# Side-chain swaps in a nanobody against a universal stress protein

The target was a universal stress protein family protein from Actinomycetes.

Target sequence: MTVVIGYFGGPEGKAALHHGAMEAQNHGQRLVVVDATPTTGSDSDALRQLDHGGIEYQLHEARLPDPAENVLQAAQEHSASLIVIGLRHRSPVGKLLLGSHAQRVLLEADVPVLAVKSPPSATTG

Starting nanobody (both chains numbered sequentially): QVQLQESGGGLVQAGGSLRLSCAASGSTVSTSFVTWYRQAPGKQREWVATMNFFGKPFYASSVEGRFTLSRDNAKNTVYLQMNSLKPEDTAVYYCNLFDPYGSYWGQGTQVTVSS

This is the structural model for those sequences.
């Protein structure tokens, strides 16, 4: 059984990494991370913290230009039992900002999706 | 609001010991990665040790065998016991907490090891 994390970056991506790692470990499952960020350097510390914490995972190479498609393809390739993604609600029009990548994963996935909300971080704190 | 309070730094002779503390509020150490980094003047910040959320410690090769992590969940605090200190261990030590919602830093505590 395999948990696939769709890592789109940002605080919500970090939340997905943390929750997905806990889920896989609690159930003795394999962990696959799809790094679908536009730049690997912008959130490199999150993956390093998993490494330094001894969390085993396979990094799935993002071969497609669409971040959501990379997650869906990885879930199929690895026969995932669960996809984990992060959600951000930062706009007064919240439901329209359900993130295009997250929305596509939710609508098109053939397996359960765990959507993790990150709380809003303080904009100045 | 997550805050981290490092303490326990100071001046010690080579071969001595210090115990650093990272006390957290607004987040829980037992559901987090708690990591110590250090930074000497003019050098990049370097990873020292990480306590994962299962309470298992991992160490950089430069400190393994000399430094020991421990965790007190009742006090919401992670400790770094530093034994057999060397002048090369001289640095500002920073605690980082990575919980399900974010990553947070303390202000650092100075460790100075004289020869």
């Amino acid at each position: 059984m395999t948990v696939v994390i769709g890592y789109f970056g940002g605080p919500e991506g970090k939340a997905a990494l943390h929750h997905g790692a806990m889920e896989a470990q609690n159930h003795g499952q394999r962990l696959v991370v799809v790094d679908a960020t536009p730049t690997t350097g912008s959130d490199s510390d999150a993956l390093r913290q998993l490494d330094h914490g001894g969390i085993e995972y396979q990094l799935h190479e993002a071969r497609l230009p669409d971040p959501a498609e990379n997650v869906l393809q990885a879930a199929q390739e690895h026969s995932a039992s669960l996809i984990v993604i992060g959600l951000r609600h930062r706009s007064p029009v919240g439901k329209l900002l359900l993130g295009s990548h997250a929305q596509r994963v939710l609508l098109e996935a053939d397996v359960p999706v765990l959507a993790v909300k990150s709380p809003p971080s303080a904009t100045t704190g | 609001q997550v805050q981290l309070q490092e303490s326990g730094g100071g001046l010690v002779q080579a071969g001595g010991s210090l115990r650093l503390s990272c006390a957290a509020s607004g987040s829980t150490v037992s559901t987090s990665f708690v990591t110590w980094y250090r930074q000497a003047p003019g050098k990049q910040r370097e990873w020292v040790a990480t306590m994962n959320f299962f309470g298992k410690p991992f160490y950089a090769s430069s400190v393994e065998g000399r430094f020991t992590l421990s965790r007190d969940n009742a006090k919401n605090t992670v400790y770094l016991q530093m034994n057999s200190l060397k002048p090369e261990d001289t640095a500002v030590y920073y605690c980082n907490l990575f919980d399900p919602y974010g990553s947070y830093w303390g202000q650092g505590t100075q460790v100075t090891v004289s020869s």

All structures and binding effects described here were predicted by computation, not measured.

## Phe33→Leu and Ser103→Asp

When introduced into the starting binder, Phe33→Leu and Ser103→Asp had little effect on predicted binding. In CDR1, Phe33 had lain against target His18, Leu50, Gly53 and Ile55, whereas the smaller leucine reached only Gln49 and Leu50. In CDR3, Ser103 had grazed target Gln49, and aspartate formed a salt bridge with target Lys14. The new charge pairing may have offset the lost packing. The starting design remained the baseline.

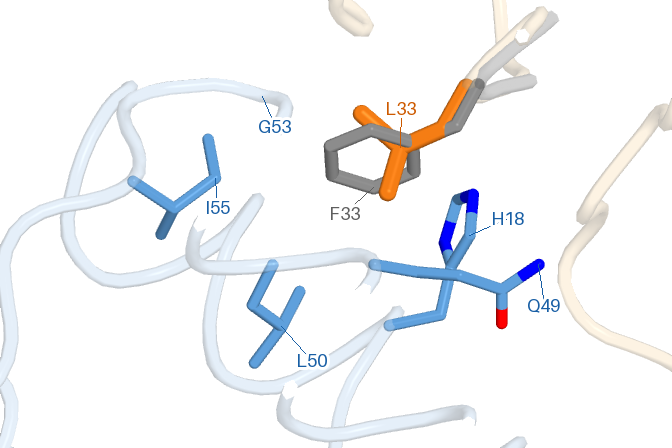
Phe33→Leu near target His18, Gln49, Leu50, Gly53 and Ile55, with the old side chain gray, the new one orange and target residues blue. Throughout, dashed lines are the polar contacts of just the one model drawn; only those that persist from model to model count as bonds in the text.

## Phe98→Trp, Tyr101→Arg and Ser103→Asp

For the CDR3 mutant combining Phe98→Trp, Tyr101→Arg and Ser103→Asp, the prediction was enhanced binding. Phe98 had contacted target Lys14 and Gln49. Tryptophan, with its larger ring system and NH donor, also reached Leu17, His18 and Leu50 and hydrogen-bonded to the Lys14 backbone, while its own backbone bonded to His18. Arg101 rested on target Pro119 as tyrosine had, and Asp103 paired with Lys14. All three swaps entered the baseline, with their individual contributions unresolved.

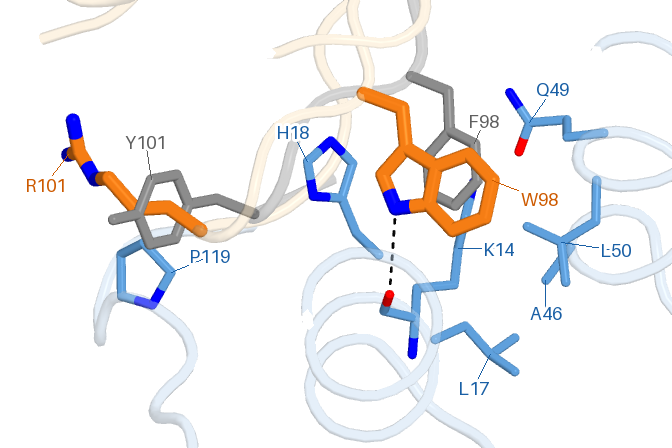
Phe98→Trp and Tyr101→Arg with target Lys14, Leu17, His18, Gln49, Leu50 and Pro119.

## Thr50→Lys and Pro100→Leu

The computed consequence of Thr50→Lys and Pro100→Leu for complex formation was a large loss. Thr50 in CDR2 had sat against target His52 and Gly53, and Pro100 in CDR3 against target His18 and His19. The mutant could not be placed reliably, so its contacts were unknown. A long, charged lysine might fit poorly where threonine sat close, but either swap could have been responsible. Neither was kept.

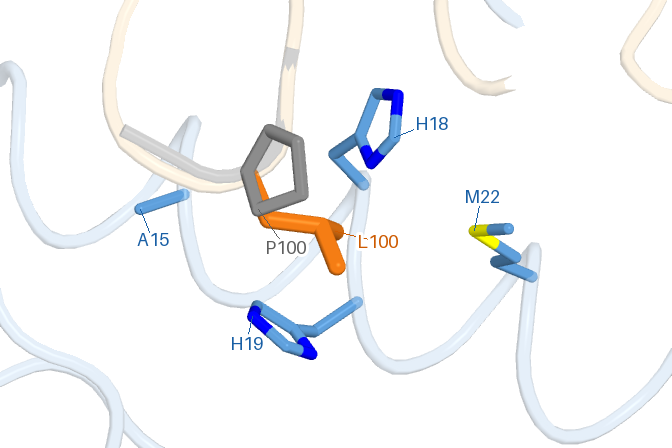
Pro100→Leu, laid onto the baseline pose, near target Ala15, His18, His19 and Met22.

## Trp98→Ile

Introduced alone, Trp98→Ile was predicted to impair binding severely. Isoleucine retained contact with target His18 and Gln49 but lost Lys14, Leu17 and Leu50, including the hydrogen bond to the Lys14 backbone. Binder Phe33 and Asp103 also lost some packing. A short, branched side chain apparently could not span the two target helices as the indole had. Trp98 stayed.

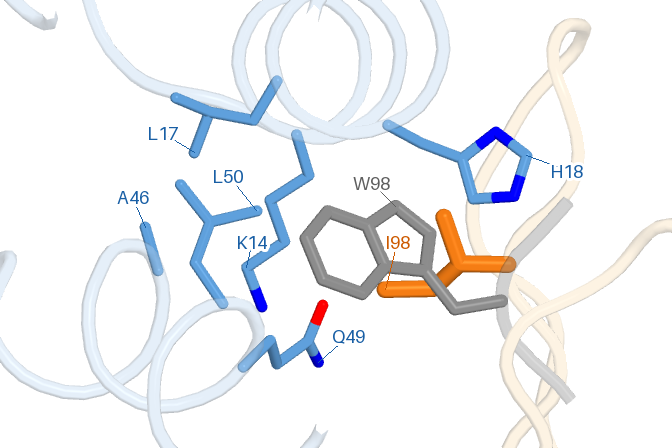
Trp98→Ile among target Lys14, Leu17, His18, Ala46, Gln49 and Leu50.

## Asp99→Thr

For Asp99→Thr, the prediction was essentially unchanged binding. Both side chains at this CDR3 position only brushed target His18, suggesting that the negative charge contributed little to the interface. The baseline kept aspartate.

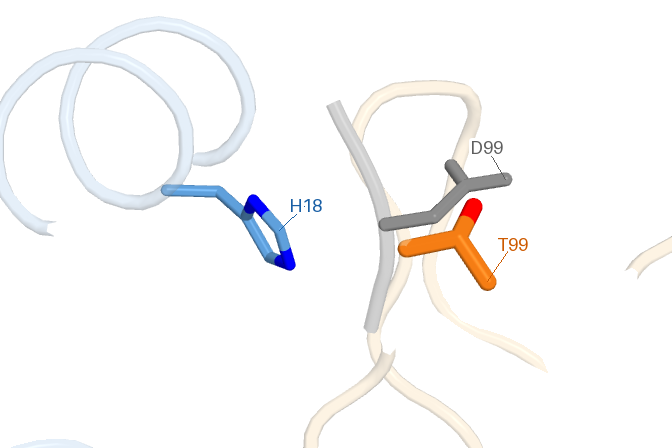
Asp99→Thr beside target His18.

## Trp98→Phe

The modelled consequence of Trp98→Phe was a loss of binding. Phenylalanine touched target Lys14 and Gln49 but gave up Leu17, Leu50 and the hydrogen bonds to Lys14 and His18, although binder Phe33 gained contact with His18 and Gln49. This reversion isolated a benefit from tryptophan, which was retained. The penalty was milder than with isoleucine, perhaps because a flat ring still covered part of the site.

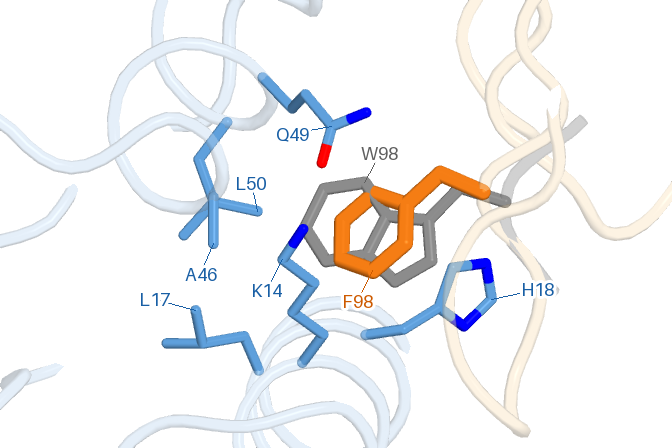
Trp98→Phe with target Lys14, Leu17, His18, Gln49 and Leu50.

## Trp98→Leu, Asp99→Thr and Pro100→Val

Introduced together, Trp98→Leu, Asp99→Thr and Pro100→Val weakened predicted binding. Leucine contacted target Lys14, His18 and Gln49 but missed Leu17 and Leu50 and could not donate the indole's hydrogen bond. Thr99 remained peripheral, and Val100 preserved proline's packing while adding a backbone hydrogen bond to His18. Removal of tryptophan was the likeliest cause, given the single swaps at that position. The baseline was unchanged.

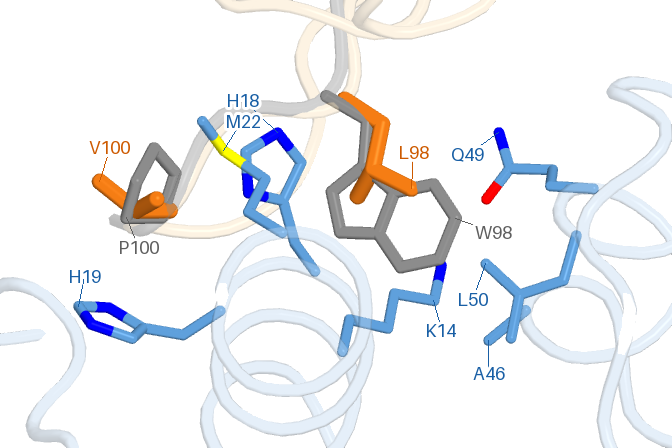
Trp98→Leu and Pro100→Val near target Lys14, His18, His19, Gln49 and Leu50.

## Phe53→Lys

For Phe53→Lys in CDR2, the prediction was reduced binding. Phenylalanine had covered a nonpolar patch formed by target Ala21, Met22 and Ile55. Lysine lay along His18 and Met22 instead and found no salt-bridge partner, while binder Phe33 traded target Leu50 for His18. The patch probably suited a hydrophobic ring better than a flexible, charged chain, and Phe53 was kept.

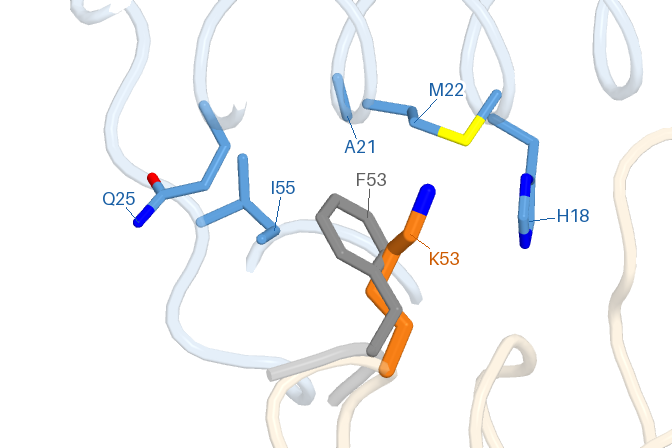
Phe53→Lys with target His18, Ala21, Met22 and Ile55.

## Phe33→Tyr

Phe33→Tyr made no appreciable difference to computed complex formation. Tyrosine hydrogen-bonded to the target backbone at Gln49, Leu50 and Gly53, but its packing moved from Leu50, Gly53 and Ile55 to Gln49 and Gly53. The new bonds may only have repaid the cost of removing water from the hydroxyl. The swap was not adopted.

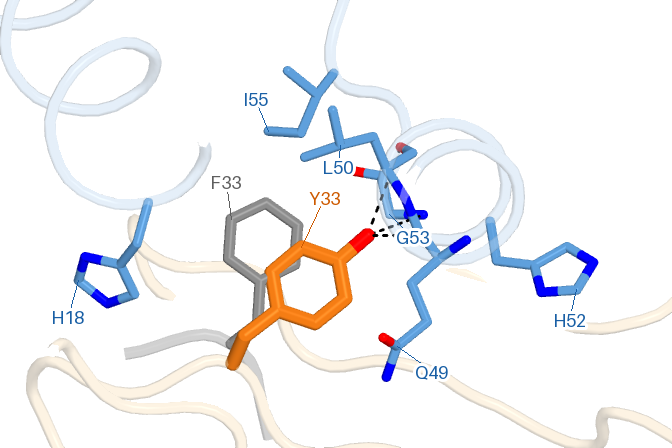
Phe33→Tyr near target Gln49, Leu50, Gly53 and Ile55.

## Phe53→Val, Trp98→His and Pro100→Val

When introduced into the baseline, Phe53→Val, Trp98→His and Pro100→Val were predicted to impair binding greatly. No dependable complex emerged. The mutant shrank both the ring covering target Ala21, Met22 and Ile55 and the ring reaching Leu17 and Leu50, which plausibly weakened two hydrophobic footholds at once. The effects could not be separated, and all three swaps were discarded.

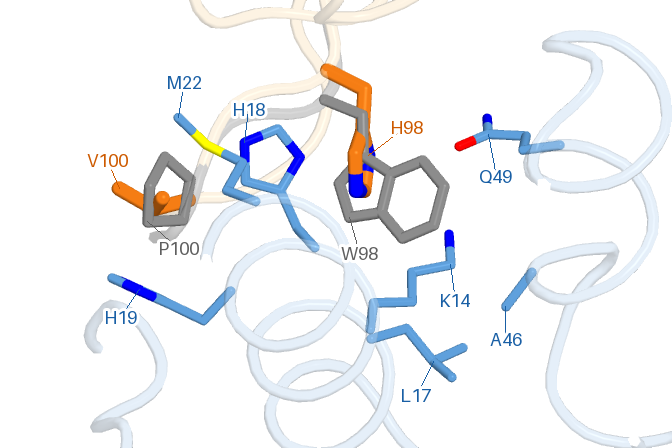
Trp98→His and Pro100→Val near target Lys14, Leu17, His18, His19 and Gln49.

## Thr31→Ile and Phe33→Met

For the CDR1 pair Thr31→Ile and Phe33→Met, the prediction was stronger binding. Ile31 kept threonine's backbone hydrogen bond to target His18. Met33 held on to target Ile55 and exchanged Leu50 and Gly53 for Gln49. Nearby, binder Asn52 gained Ile55, Phe54 took over target Met22 from Phe53, and Trp98 lost its backbone bond to His18. Flexible methionine may have let its neighbours settle, but the contacts did not clearly explain the gain. Both swaps joined the baseline.

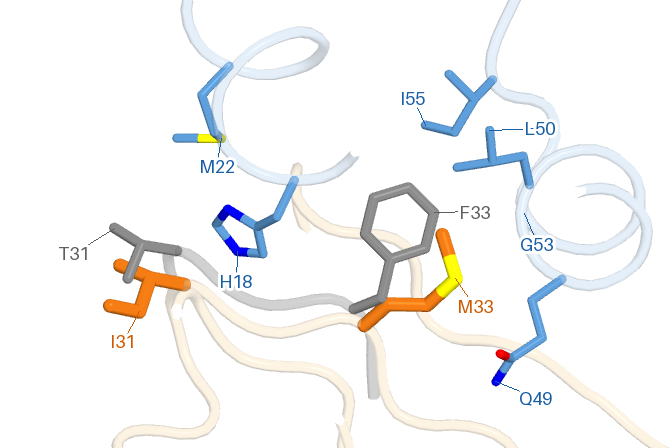
Thr31→Ile and Phe33→Met with target His18, Met22, Gln49, Leu50, Gly53 and Ile55.

## Phe58→Tyr

The computed effect of Phe58→Tyr on complex formation was negligible. Either ring, in CDR2, lay over target Gly53 and Gly54, where the absence of side chains exposes the backbone to a flat partner. The hydroxyl added no contact, and Phe58 remained.

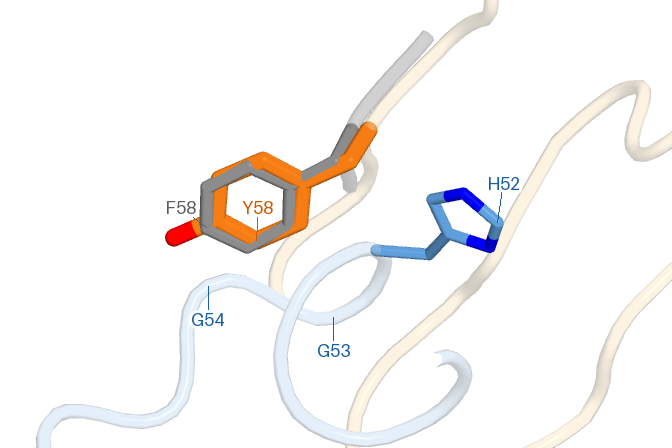
Phe58→Tyr over target His52, Gly53 and Gly54.

## Pro100→Asn

Introduced alone, Pro100→Asn improved predicted binding. Asparagine contacted target His18 just as proline had, so local packing did not explain the result. Elsewhere, binder framework residue Arg45 gained a salt bridge with target Asp45. Releasing proline's backbone constraint may have allowed a small adjustment of CDR3 and the binder's seating. The mutant became the baseline.

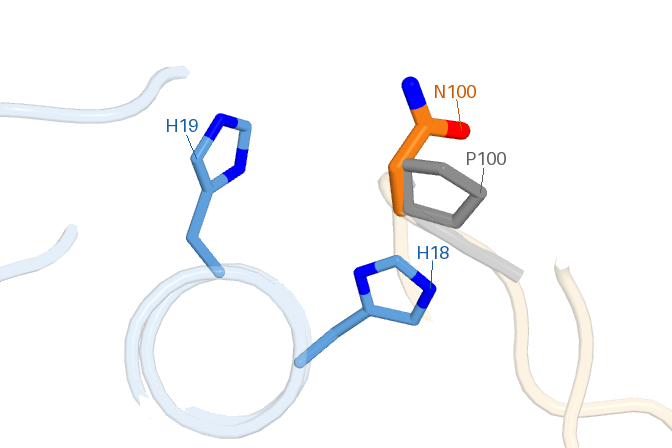
Pro100→Asn beside target His18 and His19.

## Trp98→Leu and Asn100→Pro

For Trp98→Leu with Asn100→Pro, the prediction was sharply reduced binding. Tryptophan had contacted target Lys14, Leu17, Ala46, Gln49 and Leu50, whereas leucine touched only Lys14 and lacked the hydrogen bond to its backbone. Proline contacted target His18 and His19, and binder Arg45 lost its salt bridge. Each swap removed a residue already favored in isolation, so both probably contributed. Neither was carried forward.

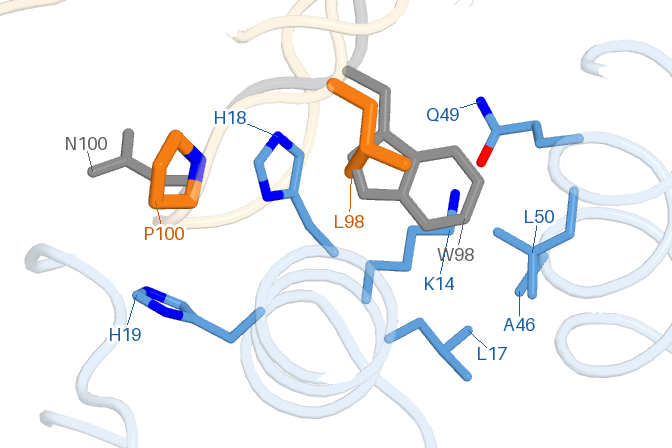
Trp98→Leu and Asn100→Pro with target Lys14, Leu17, His18, His19, Ala46, Gln49 and Leu50.

## Asp103→Ser

Asp103→Ser brought no clear change in modelled complex formation. Serine replaced the salt bridge to target Lys14 with a hydrogen bond, and the residue formed further bonds with Thr123 and Thr124 near the target's C-terminus. The salt bridge from binder Arg45 also disappeared. Both charge pairs thus seemed replaceable, although contacts with a possibly mobile tail warranted caution. Asp103 stayed in the baseline.

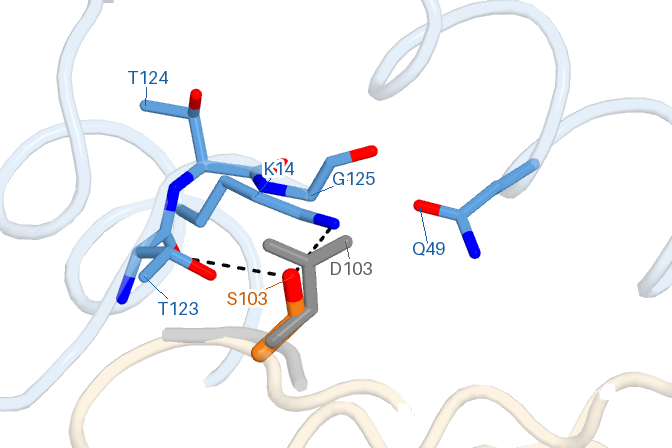
Asp103→Ser near target Lys14, Gln49, Thr123 and Thr124.

## Ile31→Ser, Asn52→Tyr and Trp98→Tyr

Introduced together, Ile31→Ser, Asn52→Tyr and Trp98→Tyr were predicted to impair binding severely. The mutant gave no trustworthy arrangement on the target. In the baseline, Ile31 had bonded to target His18 through its backbone, Asn52 in CDR2 had bonded to the target Gly53 backbone, and Trp98 had bridged the helices. Crowding at position 52 and loss of the indole were both plausible causes. The swaps were dropped.

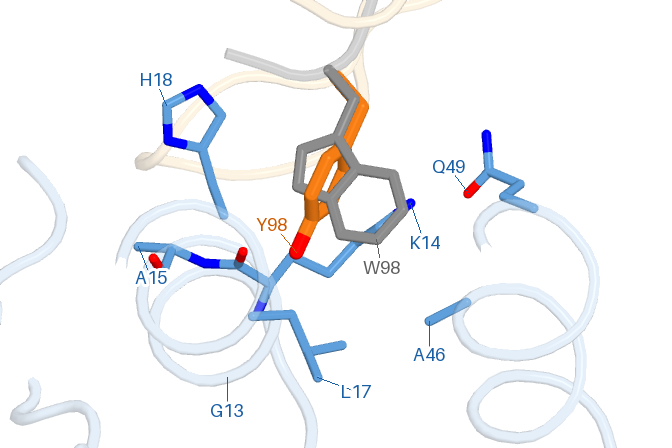
Trp98→Tyr, laid onto the baseline pose, near target Lys14, Leu17, His18, Ala46 and Gln49.

## Asn52→Phe, Phe53→Ile and Phe54→Leu

For the CDR2 swaps Asn52→Phe, Phe53→Ile and Phe54→Leu, the prediction was much weaker binding. The binder shifted on the target. Phe52 lacked asparagine's bond to target Gly53 and occupied the Ala21, Met22 and Ile55 patch. Ile53 made no stable contact, and Leu54 kept target Met22 but lost Gln25 and Ile55. Binder Ile31 and Met33 lost their contacts, and new ones from framework Tyr37 and Trp47 evidently did not compensate. The baseline stood.

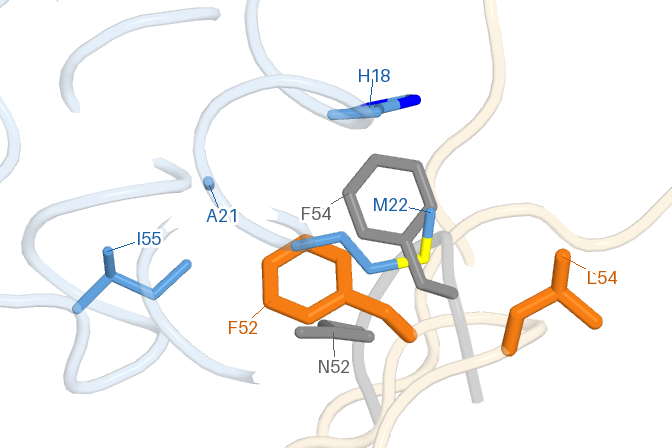
Asn52→Phe and Phe54→Leu, with the baseline binder laid onto the new pose, near target His18, Ala21, Met22 and Ile55.

## Asp99→Gln and Asp103→Tyr

The computed consequence of Asp99→Gln and Asp103→Tyr for complex formation was a loss. Gln99, like aspartate, only skimmed target His18. Tyr103 lay against target Lys14 and Gln49 and hydrogen-bonded to the latter, but the salt bridges to target Lys14 and Asp45 were gone. Serine at 103 had been tolerated without those bridges, so tyrosine's bulk, or removal of both acidic residues, may have mattered more. Neither swap was retained.

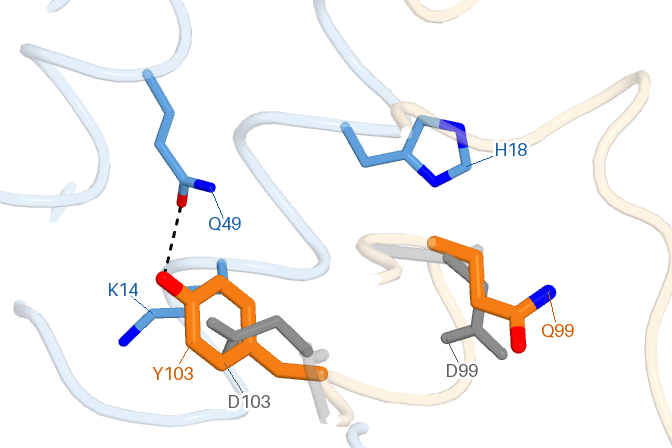
Asp99→Gln and Asp103→Tyr with target Lys14, His18 and Gln49.

## Asn52→Trp

Introduced alone, Asn52→Trp was predicted to impair binding greatly. Asparagine had fitted against target Gly53 and Ile55 while bonding to the Gly53 backbone, and the tryptophan mutant could not be positioned with confidence. Together with the tyrosine and phenylalanine mutants, this suggested too little room for an aromatic ring. Asn52 was kept.

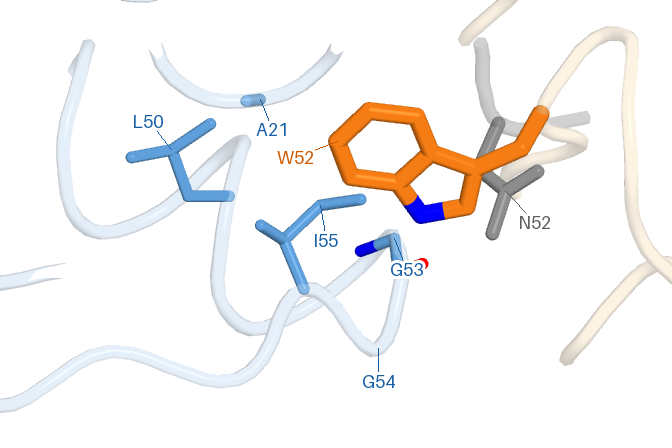
Asn52→Trp, laid onto the baseline pose, near target Ala21, Leu50, Gly53, Gly54 and Ile55.

## The best design and the target's preferences

The best design carried Thr31→Ile, Phe33→Met, Phe98→Trp, Pro100→Asn, Tyr101→Arg and Ser103→Asp. It was predicted to bind far better than the starting nanobody, with a confidently modelled interface.

Final sequence: QVQLQESGGGLVQAGGSLRLSCAASGSTVSISMVTWYRQAPGKQREWVATMNFFGKPFYASSVEGRFTLSRDNAKNTVYLQMNSLKPEDTAVYYCNLWDNRGDYWGQGTQVTVSS

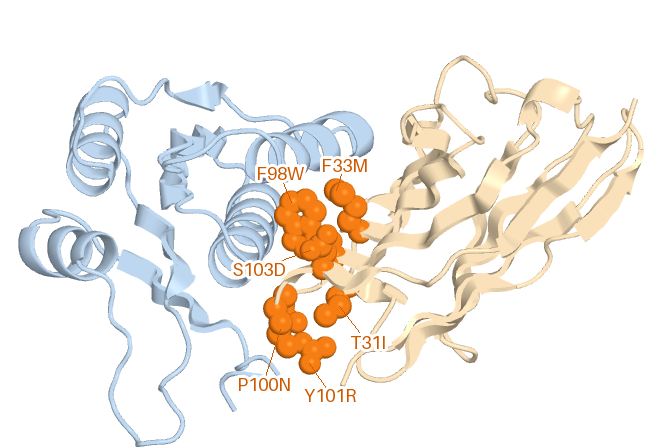
The final complex, with the target pale blue, the binder pale orange and side chains that differ from the start as orange spheres.

The predictions favored tryptophan at binder position 98, spanning target Lys14, Leu17, Ala46, Gln49 and Leu50 and hydrogen-bonding to the Lys14 backbone. In CDR2, they favored compact, polar Asn52 against the target Gly53 backbone, followed by hydrophobic rings at 53 and 54 over target Ala21, Met22 and Ile55, although position 54 was never varied alone. Asparagine was preferred to proline at 100, and Ile31 with Met33 was favored as a pair.

Binder Trp47 and Thr50 covered target His52, Asn96 bonded to target Gln49, and Arg101 rested on target Pro119, but none was tested individually. Position 58 accepted phenylalanine or tyrosine, position 99 aspartate or threonine, and position 103 a small polar partner for target Lys14, either aspartate or serine.

The predictions argued against smaller side chains at 98, aromatic bulk at 52 and lysine at 53, and less certainly against lysine at 50, leucine at 100 and tyrosine at 103. Overall, they favored hydrophobic coverage of the target's nonpolar patches, with compact residues where the binder approached the target backbone at Gly53.